Q: The target is protein sgcE from Enterocloster, possibly just one domain of it, and the binder is a 63-residue minibinder.

Target: MNGLECIYPSIYSSDHLRLLEEMRWVETEGFSHLHVDIQDSSLGLNLSFGMKVVCGLAALTSMKLQVHLMVYDPLPFVEQLSELSQVDEVLFHPGTVRYPGVVLDRIHKMGARAGFALTPSENPAELDYYKRELESVLVWTGEGGMGTFNPGSLAKIRRVRSIFGDGVCVFTDGDMNGKTIQRVRAAGADHFIVGRDLFQAGDRHEKVRELERVVGTF

Starting design: SDDEIEAELERALDEAFDAMVAVYRRHGGLPEGKEEFRERKGEKLRAHDALQRHSRRRRERES

Computed backbone of the complex, before any changes:
Amino acid sequence: MNGLECIYPSIYSSDHLRLLEEMRWVETEGFSHLHVDIQDSSLGLNLSFGMKVVCGLAALTSMKLQVHLMVYDPLPFVEQLSELSQVDEVLFHPGTVRYPGVVLDRIHKMGARAGFALTPSENPAELDYYKRELESVLVWTGEGGMGTFNPGSLAKIRRVRSIFGDGVCVFTDGDMNGKTIQRVRAAGADHFIVGRDLFQAGDRHEKVRELERVVGTF
Amino acid sequence: SDDEIEAELERALDEAFDAMVAVYRRHGGLPEGKEEFRERKGEKLRAHDALQRHSRRRRERES
């Protein structure tokens, strides 16, 4: 059953003045993973979260953490994350390093799954070299991780699935909701990072049921 | 009833969560709090697992 397990709430979209309450709610609803961005403003538009927050979440949650490194130098963060057993997957942007294979190896040595996160301009065909070393590929479906869903992302999702086959999980991040999830699923995505639609919903319980219904269908 | 069982499990999780957080805030990972935190976290993990098992079985019956 692919219920809520394929949906990773993005804690960045929560009320940062109430992070504990937001994490608790997400955990109680039955999500298996929390998507946590570490942003130093080098790749995106924002600055968050630091290791103090990540360590606190890891200490207190029953959920596993998928950490998305949106930084130009991911290795120092991988070293720090290696101490946190709740972190079961680390994503980074391969364009930030000269040798992505070194970063992949270090993530695997900590016992976590490794993945590439692709900016809108990155060509997935150039990353085929690493496909036997990847568990996941994340495709941004909105410009800079912030805007509205860009249908242009659908072609890239199809390319990623074609190149990497069934050997990777394909995540999408950017304006994910019931409608856009259906579109990216049809293109080949199988995991969905949901932020604003989930945390800013007027009726949060009904939103969770809606998302569960969407992912339970074809 | 499934609703009564779910409510009881949710209350148990809330209490275990509160206890775990209280220890975390009091000690912040200091050695003298470490064993107590591990115990409270263990209780929270068990309460969470119980709620998730009930919810999964309930969904399977309703599908």
């Amino acid at each position: 059953m692919n219920g809520l397990e394929c949906i990773y709430p993005s804690i960045y979209s929560s009320d940062h003045l109430r992070l504990l309450e937001e994490m608790r709610w997400v955990e109680t609803e039955g999500f298996s993973h929390l998507h946590v961005d570490i942003q130093d403003s080098s790749l995106g538009l924002n600055l968050s979260f630091g290791m103090k927050v990540v360590c606190g979440l890891a200490a207190l949650t029953s959920m596993k953490l998928q950490v998305h490194l949106m930084v130009y130098d991911p290795l120092p963060f991988v070293e720090q994350l290696s101490e946190l057993s709740q972190v079961d997957e680390v994503l980074f942007h391969p364009g930030t390093v000269r040798y992505p294979g070194v970063v992949l190896d270090r993530i695997h040595k900590m016992g976590a799954r490794a993945g590439f996160a692709l900016t809108p301009s990155e060509n997935p065909a150039e990353l085929d070299y690493y496909k036997r070393e990847l568990e996941s590929v994340l495709v941004w479906t909105g410009e800079g991780g912030m805007g509205t869903f860009n249908p242009g992302s659908l072609a890239k999702i199809r390319r990623v699935r074609s190149i990497f086959g069934d050997g990777v999980c394909v995540f999408t991040d950017g304006d994910m909701n019931g409608k856009t999830i259906q579109r990216v699923r049809a293109a080949g995505a199988d995991h969905f990072i949901v932020g604003r639609d989930l945390f800013q919903a007027g009726d949060r319980h009904e939103k969770v049921r809606e998302l569960e219904r969407v992912v339970g269908t074809f | 009833s499934d609703d009564e069982i779910e409510a009881e499990l949710e209350r148990a999780l809330d209490e275990a969560f509160d206890a775990m957080v209280a220890v975390y805030r009091r000690h912040g990972g200091l050695p003298e709090g470490k064993e107590e935190f591990r115990e409270r976290k263990g209780e929270k993990l068990r309460a969470h697992d119980a709620l998730q098992r009930h919810s999964r079985r309930r969904r399977e019956r309703e599908s």

How does this design sit on the target?

A: All structures and binding effects here are a model's predictions, and none is an experimental result. The binder lays two helices against a mostly helical site. On helix 1, D14 and D18 form salt bridges with target R24, while F17, M20, V21 and Y24 cover a largely nonpolar patch including target L20, M23, A59 and L60. On helix 2, F37 joins that patch, K41, K44 and H48 hydrogen-bond to the target backbone, and K44 and R59 pair with target E27 and E212, respectively.

Q: The first round combines binder substitutions L13→V in helix 1 and K41→D in helix 2. What happens?

A: The pair is strongly disfavored by the calculation, so the start remains the working design. The model cannot place the variant reliably. L13 only grazes target T28, whereas K41 hydrogen-bonds to the backbone of target A58 and A59. Aspartate cannot donate those bonds, a plausible cause, though neither substitution is tested alone.

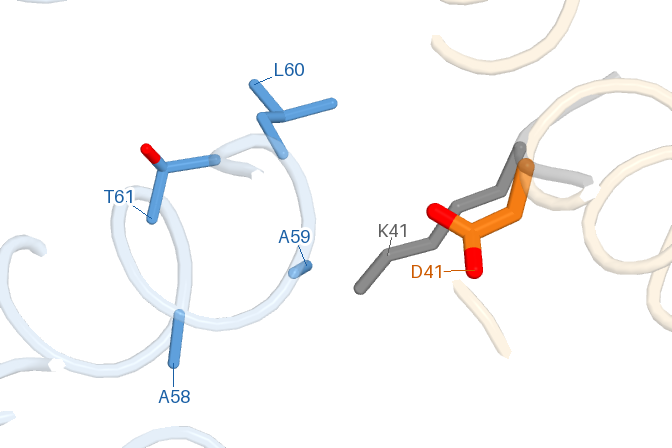
K41→D laid onto the earlier pose near target A58, A59, L60 and T61, with the old side chain gray, the new one orange and target residues blue. Only one of the repeated predictions is pictured each time, with dashes for its possible hydrogen bonds; the text follows the consensus of the predictions, so the two can differ.

Q: What about Y24→F in helix 1?

A: It scores level with the working design and is not kept. Both rings rest against target A59 and L60, suggesting that the tyrosine hydroxyl adds little.

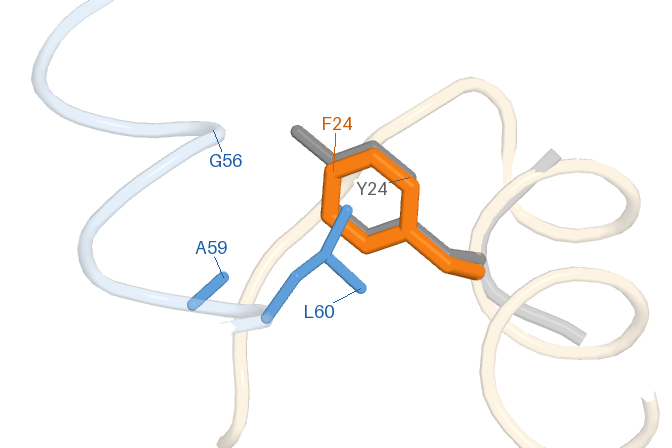
Y24→F beside target G56, A59 and L60.

Q: And F17→H, on the same helix?

A: That is a predicted loss, so F17 stays. Phenylalanine lies against target M23 and R24, while histidine meets target L20 and R24. Binder D14 and K44 each lose a hydrogen bond, although K41 and H48 gain contacts. The smaller, more polar ring probably suits the greasy surface around target M23 less well.

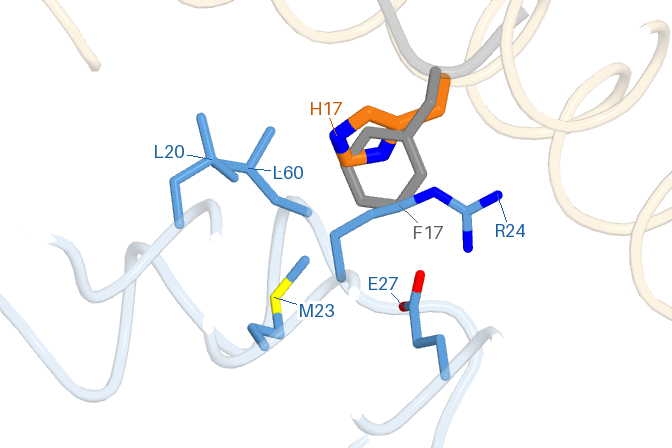
F17→H among target L20, M23, R24, E27 and L60.

Q: How does K44→Q in helix 2 fare?

A: It is predicted to destabilize the complex and is dropped. Glutamine keeps the hydrogen bond to target S62 but loses the salt bridge to target E27 and the bond to the backbone of target L60. Binder D18 also loses its bridge to target R24. Lysine's charge and reach both seem useful here.

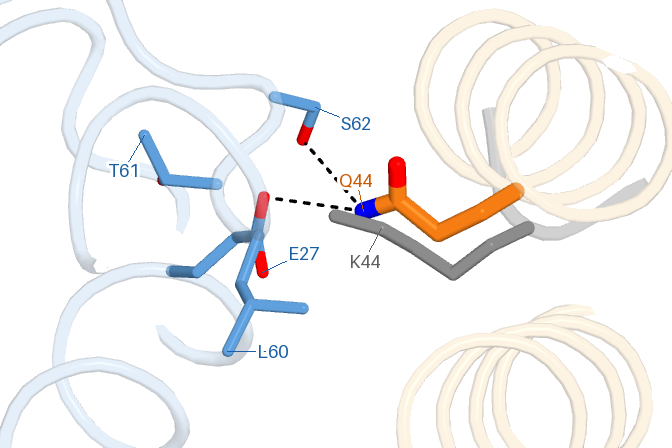
K44→Q near target E27, L60, T61 and S62.

Q: Suppose helix 1 takes D18→R and Y24→E together?

A: The variant is far less likely to bind, by the model, and is set aside. No dependable placement emerges, so only the old contacts offer clues. Arginine would face target R24 with a like charge where D18 makes a salt bridge, and glutamate would bring a charge to nonpolar target A59 and L60. Either or both could be responsible.

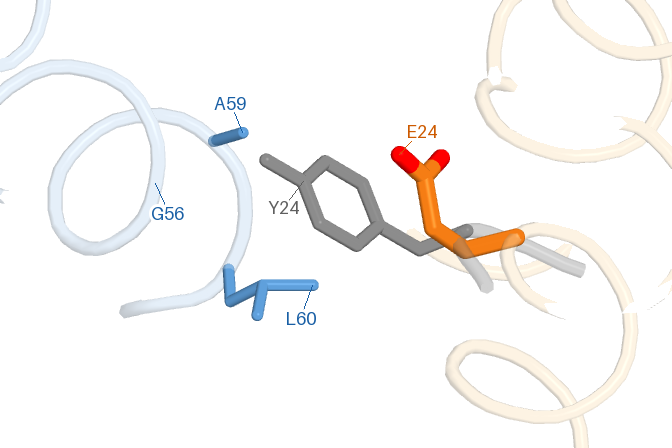
Y24→E laid onto the earlier pose beside target G56, A59 and L60.

Q: What does L13→Y do in helix 1?

A: It is predicted to stabilize the complex and enters the working design. Where leucine only brushes target T28, tyrosine lies against target E27 and T28 and hydrogen-bonds to that glutamate. Its longer, polar-tipped side chain appears to span a gap. Elsewhere, binder K41 gains packing against target A59 and binder H48 bonds to target S62, though binder R59 now sits near the like charge of target R209.

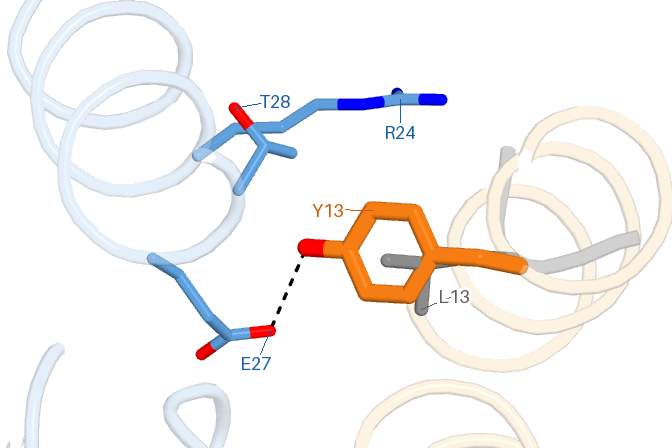
L13→Y beside target R24, E27 and T28.

Q: With Y13 in place, what comes of F37→V and L45→R in helix 2?

A: They score below the working design and are not kept. F37 covers target A59 and L60, and L45 touches target S62, but neither replacement holds a lasting contact. Binder K41 also loses its bonds to the target backbone. New packing by binder Y13, Y24 and L30 apparently cannot compensate, and the cost cannot be assigned to either substitution alone.

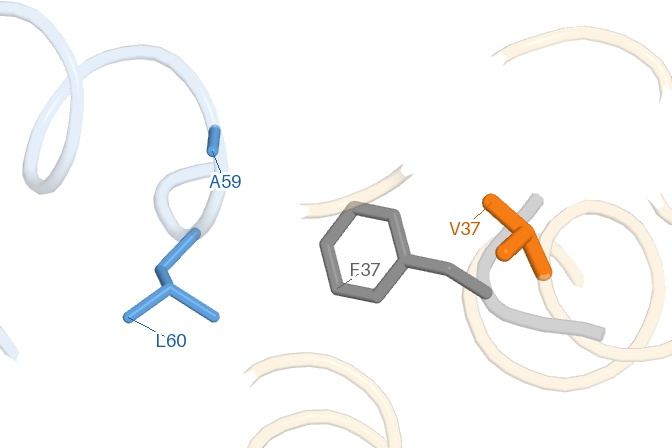
F37→V near target A59 and L60.

Q: And Y13→D with V21→L in helix 1?

A: The calculation finds little difference, so Y13 and V21 stay. Aspartate trades tyrosine's contacts for a salt bridge with target R24, close to the like charge of target E27, while binder D18 loses its own bridge to that arginine. Leucine keeps valine's contact with target L20 and also reaches target L60. Gains and losses may cancel.

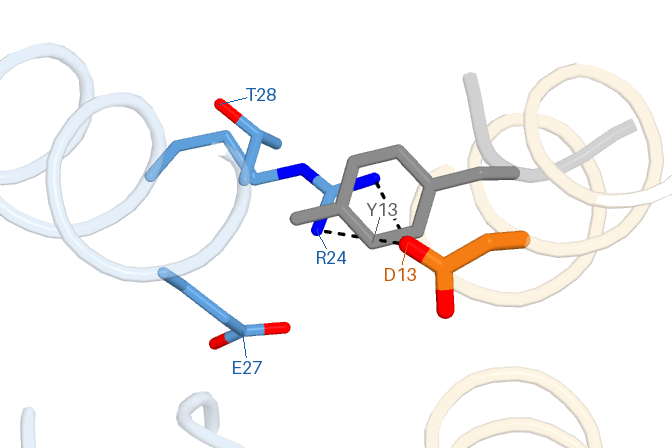
Y13→D beside target R24, E27 and T28.

Q: What if Y13→N is paired with K44→Q?

A: This round brings a predicted loss, and neither is retained. Asparagine hydrogen-bonds to target R24 but gives up tyrosine's hold on target E27 and T28. Glutamine only skims the surface, without lysine's salt bridge or hydrogen bonds. Since K44→Q is disfavored alone, it probably contributes here too.

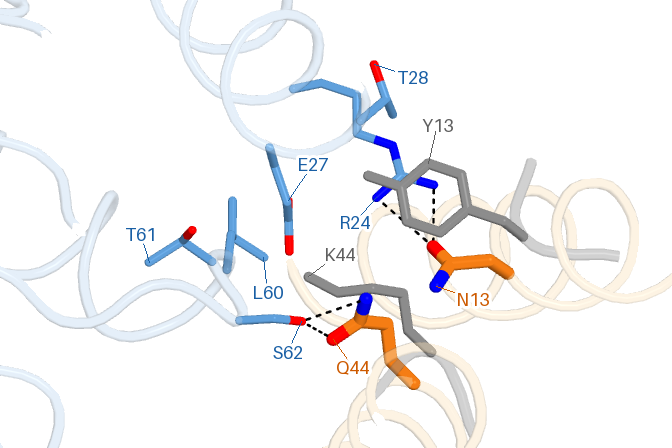
K44→Q and Y13→N near target R24, E27, T28, L60 and S62.

Q: How about R56→W, toward the end of helix 2?

A: The prediction hardly moves, and R56 stays. Arginine makes glancing contact with target N2, and tryptophan with target M1, so the large ring seems to find nowhere to settle.

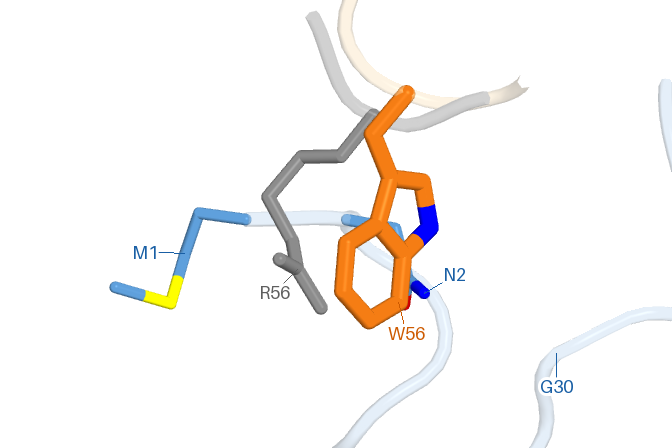
R56→W near target M1, N2 and G30.

Q: What follows from L30→Y in the binder's loop and L51→F in helix 2?

A: The pair is favored by the calculation, and both join Y13 in the working design. Neither leucine has a persistent target contact. Y30 now just reaches target K52, and F51 just reaches target T28. Such faint contacts do not explain the gain, and neither substitution can be credited separately.

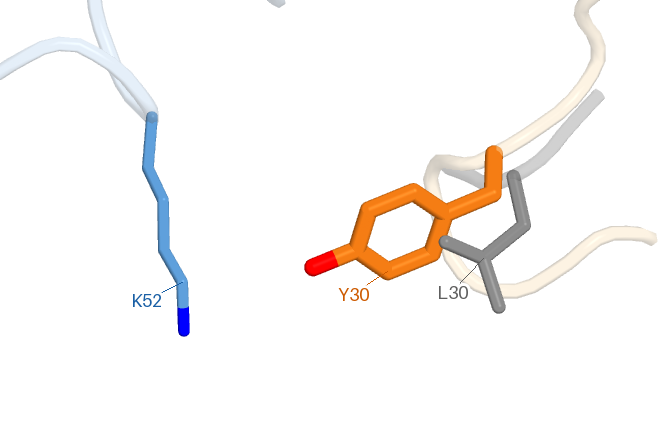
L30→Y near target K52.

Q: Does S55→A in helix 2 change anything?

A: It scores about the same and is left out. Neither serine nor alanine engages the target consistently.

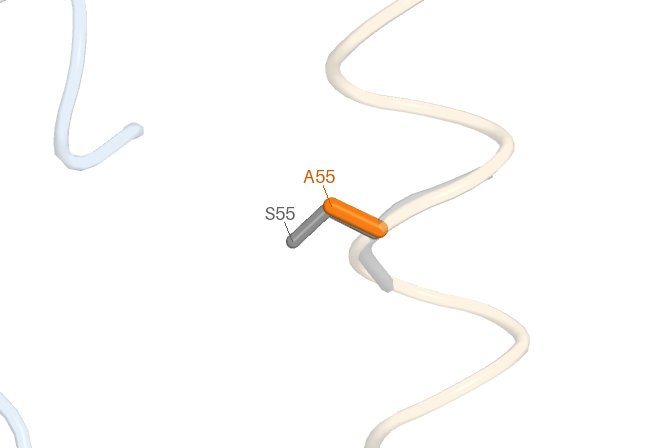
S55→A, with no target residue close enough to draw.

Q: Back on helix 1, what about Y24→V?

A: That is a large predicted loss, so Y24 stays. Tyrosine presses against target L60, which valine scarcely reaches. Binder K41 also loses its bond to the backbone of target A58 and its packing against target A59. Given that phenylalanine is tolerated, the position seems to need a ring's reach as well as nonpolar character.

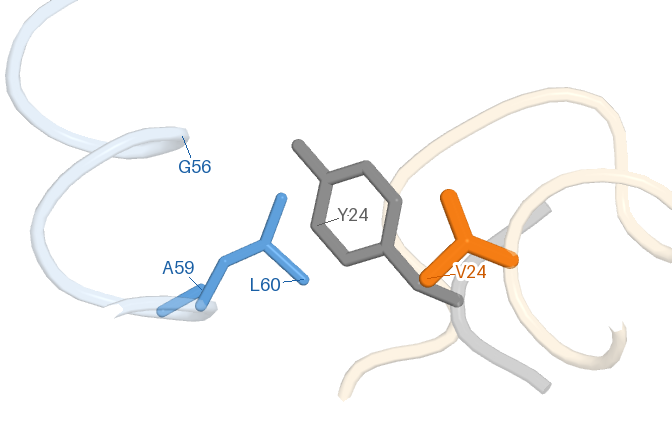
Y24→V beside target G56, A59 and L60.

Q: And K34→E in the loop with H54→F in helix 2?

A: The model shows no clear preference, and the working design stands. Neither position holds on to the target before or after. Binder Q52 gains a contact with target G30, without evident benefit.

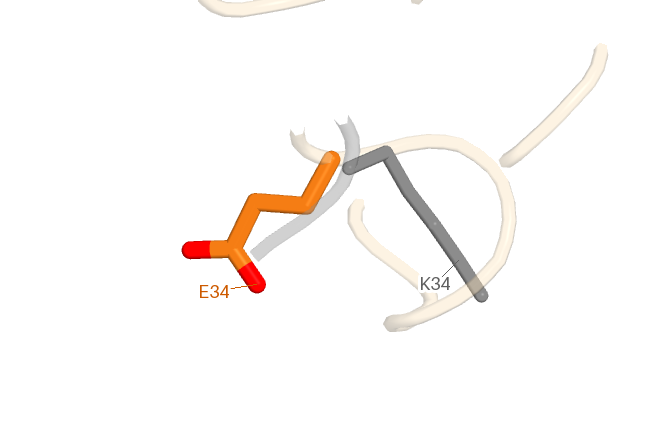
K34→E, with no target residue near enough to show.

Q: What does R25→M do in helix 1?

A: It is predicted to be neutral and is not adopted. Both side chains only brush target L20, so exchanging the charge for a nonpolar group appears to bury little new surface.

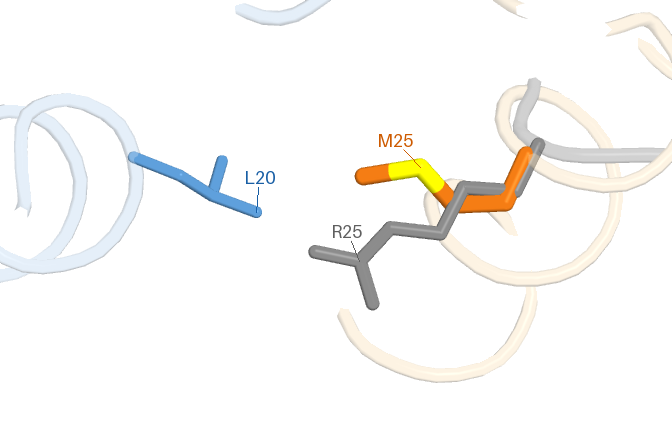
R25→M near target L20.

Q: How do G42→A and S55→A fare together in helix 2?

A: They score on a par with the working design, and neither is kept. Both positions remain off the interface. Alanine generally suits a helix better than glycine or serine, but no advantage shows here.

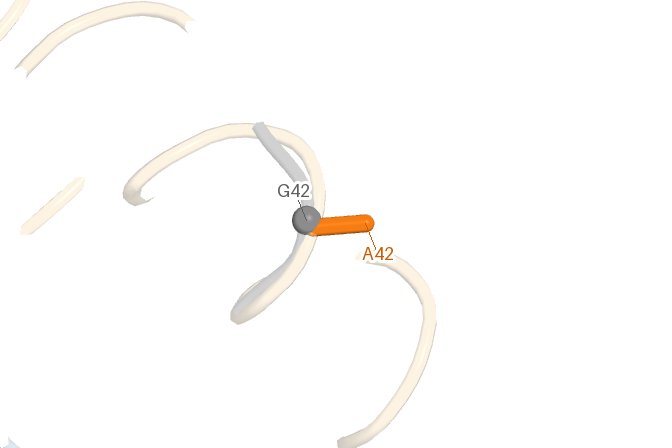
G42→A, with no target residue within drawing range.

Q: What about M20→V with Y24→A in helix 1?

A: The model rates the pair less likely to bind, and it is dropped. M20 and Y24 both rest on target L60, whereas valine hardly touches it and alanine loses contact. Binder H48 also loses its bond to target S62. Binder Y30 now lies against target G56, A59 and L60, which may explain why the loss is milder than with Y24→V, though the second substitution clouds that comparison.

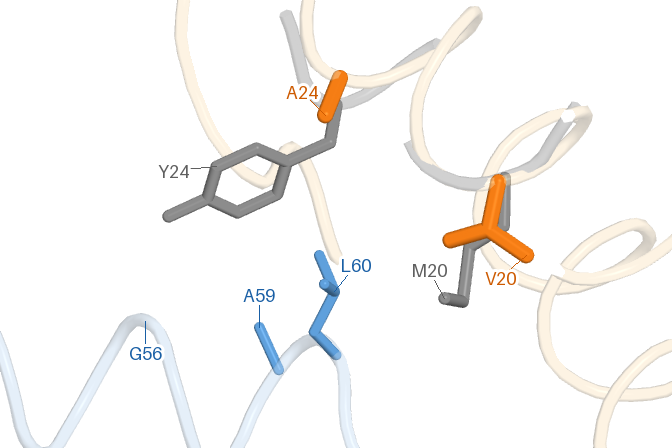
Y24→A and M20→V beside target G56, A59 and L60.

Q: Where does that leave the design?

A: The best design overall carries L13→Y, L30→Y and L51→F. It scores far above the start, and its interface is predicted with confidence.

Final design: SDDEIEAELERAYDEAFDAMVAVYRRHGGYPEGKEEFRERKGEKLRAHDAFQRHSRRRRERES

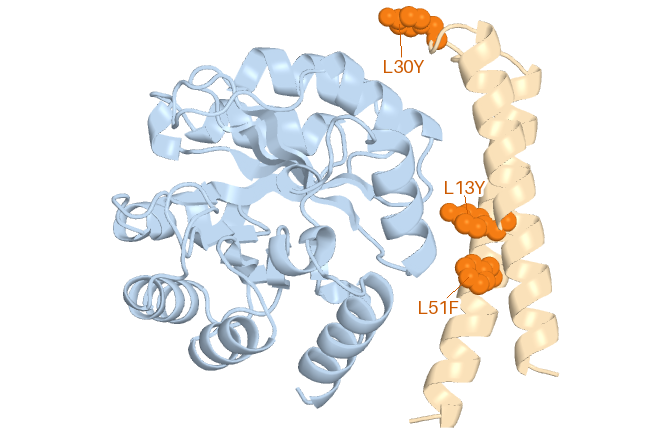
The whole final complex, with the target pale blue, the binder pale orange and the side chains that differ from the start as orange spheres.

Q: What does this target want from a binder?

A: The predictions favor large nonpolar side chains over target L20, M23, A59 and L60. On the binder, that means phenylalanine rather than histidine at 17 and an aromatic ring at 24. M20 and F37 probably help too, though their evidence comes from paired substitutions.

Around that patch, the calculation favors matched polar groups: binder K44 against target E27, binder K41 donating hydrogen bonds to the target backbone, and binder D14 and D18 facing target R24. Of these, only K44 is tested alone. Tyrosine is preferred to leucine at binder position 13, where it reaches target E27 and T28, and binder Y30 and F51 are favored together for reasons the contacts leave open.

The predictions argue against shrinking binder position 24 or replacing K44 with glutamine. Less directly, they warn against putting a charge at 24 or reversing the charges at 18 and 41. The substitutions tried at peripheral binder positions 25, 34, 42, 54, 55 and 56 make little predicted difference.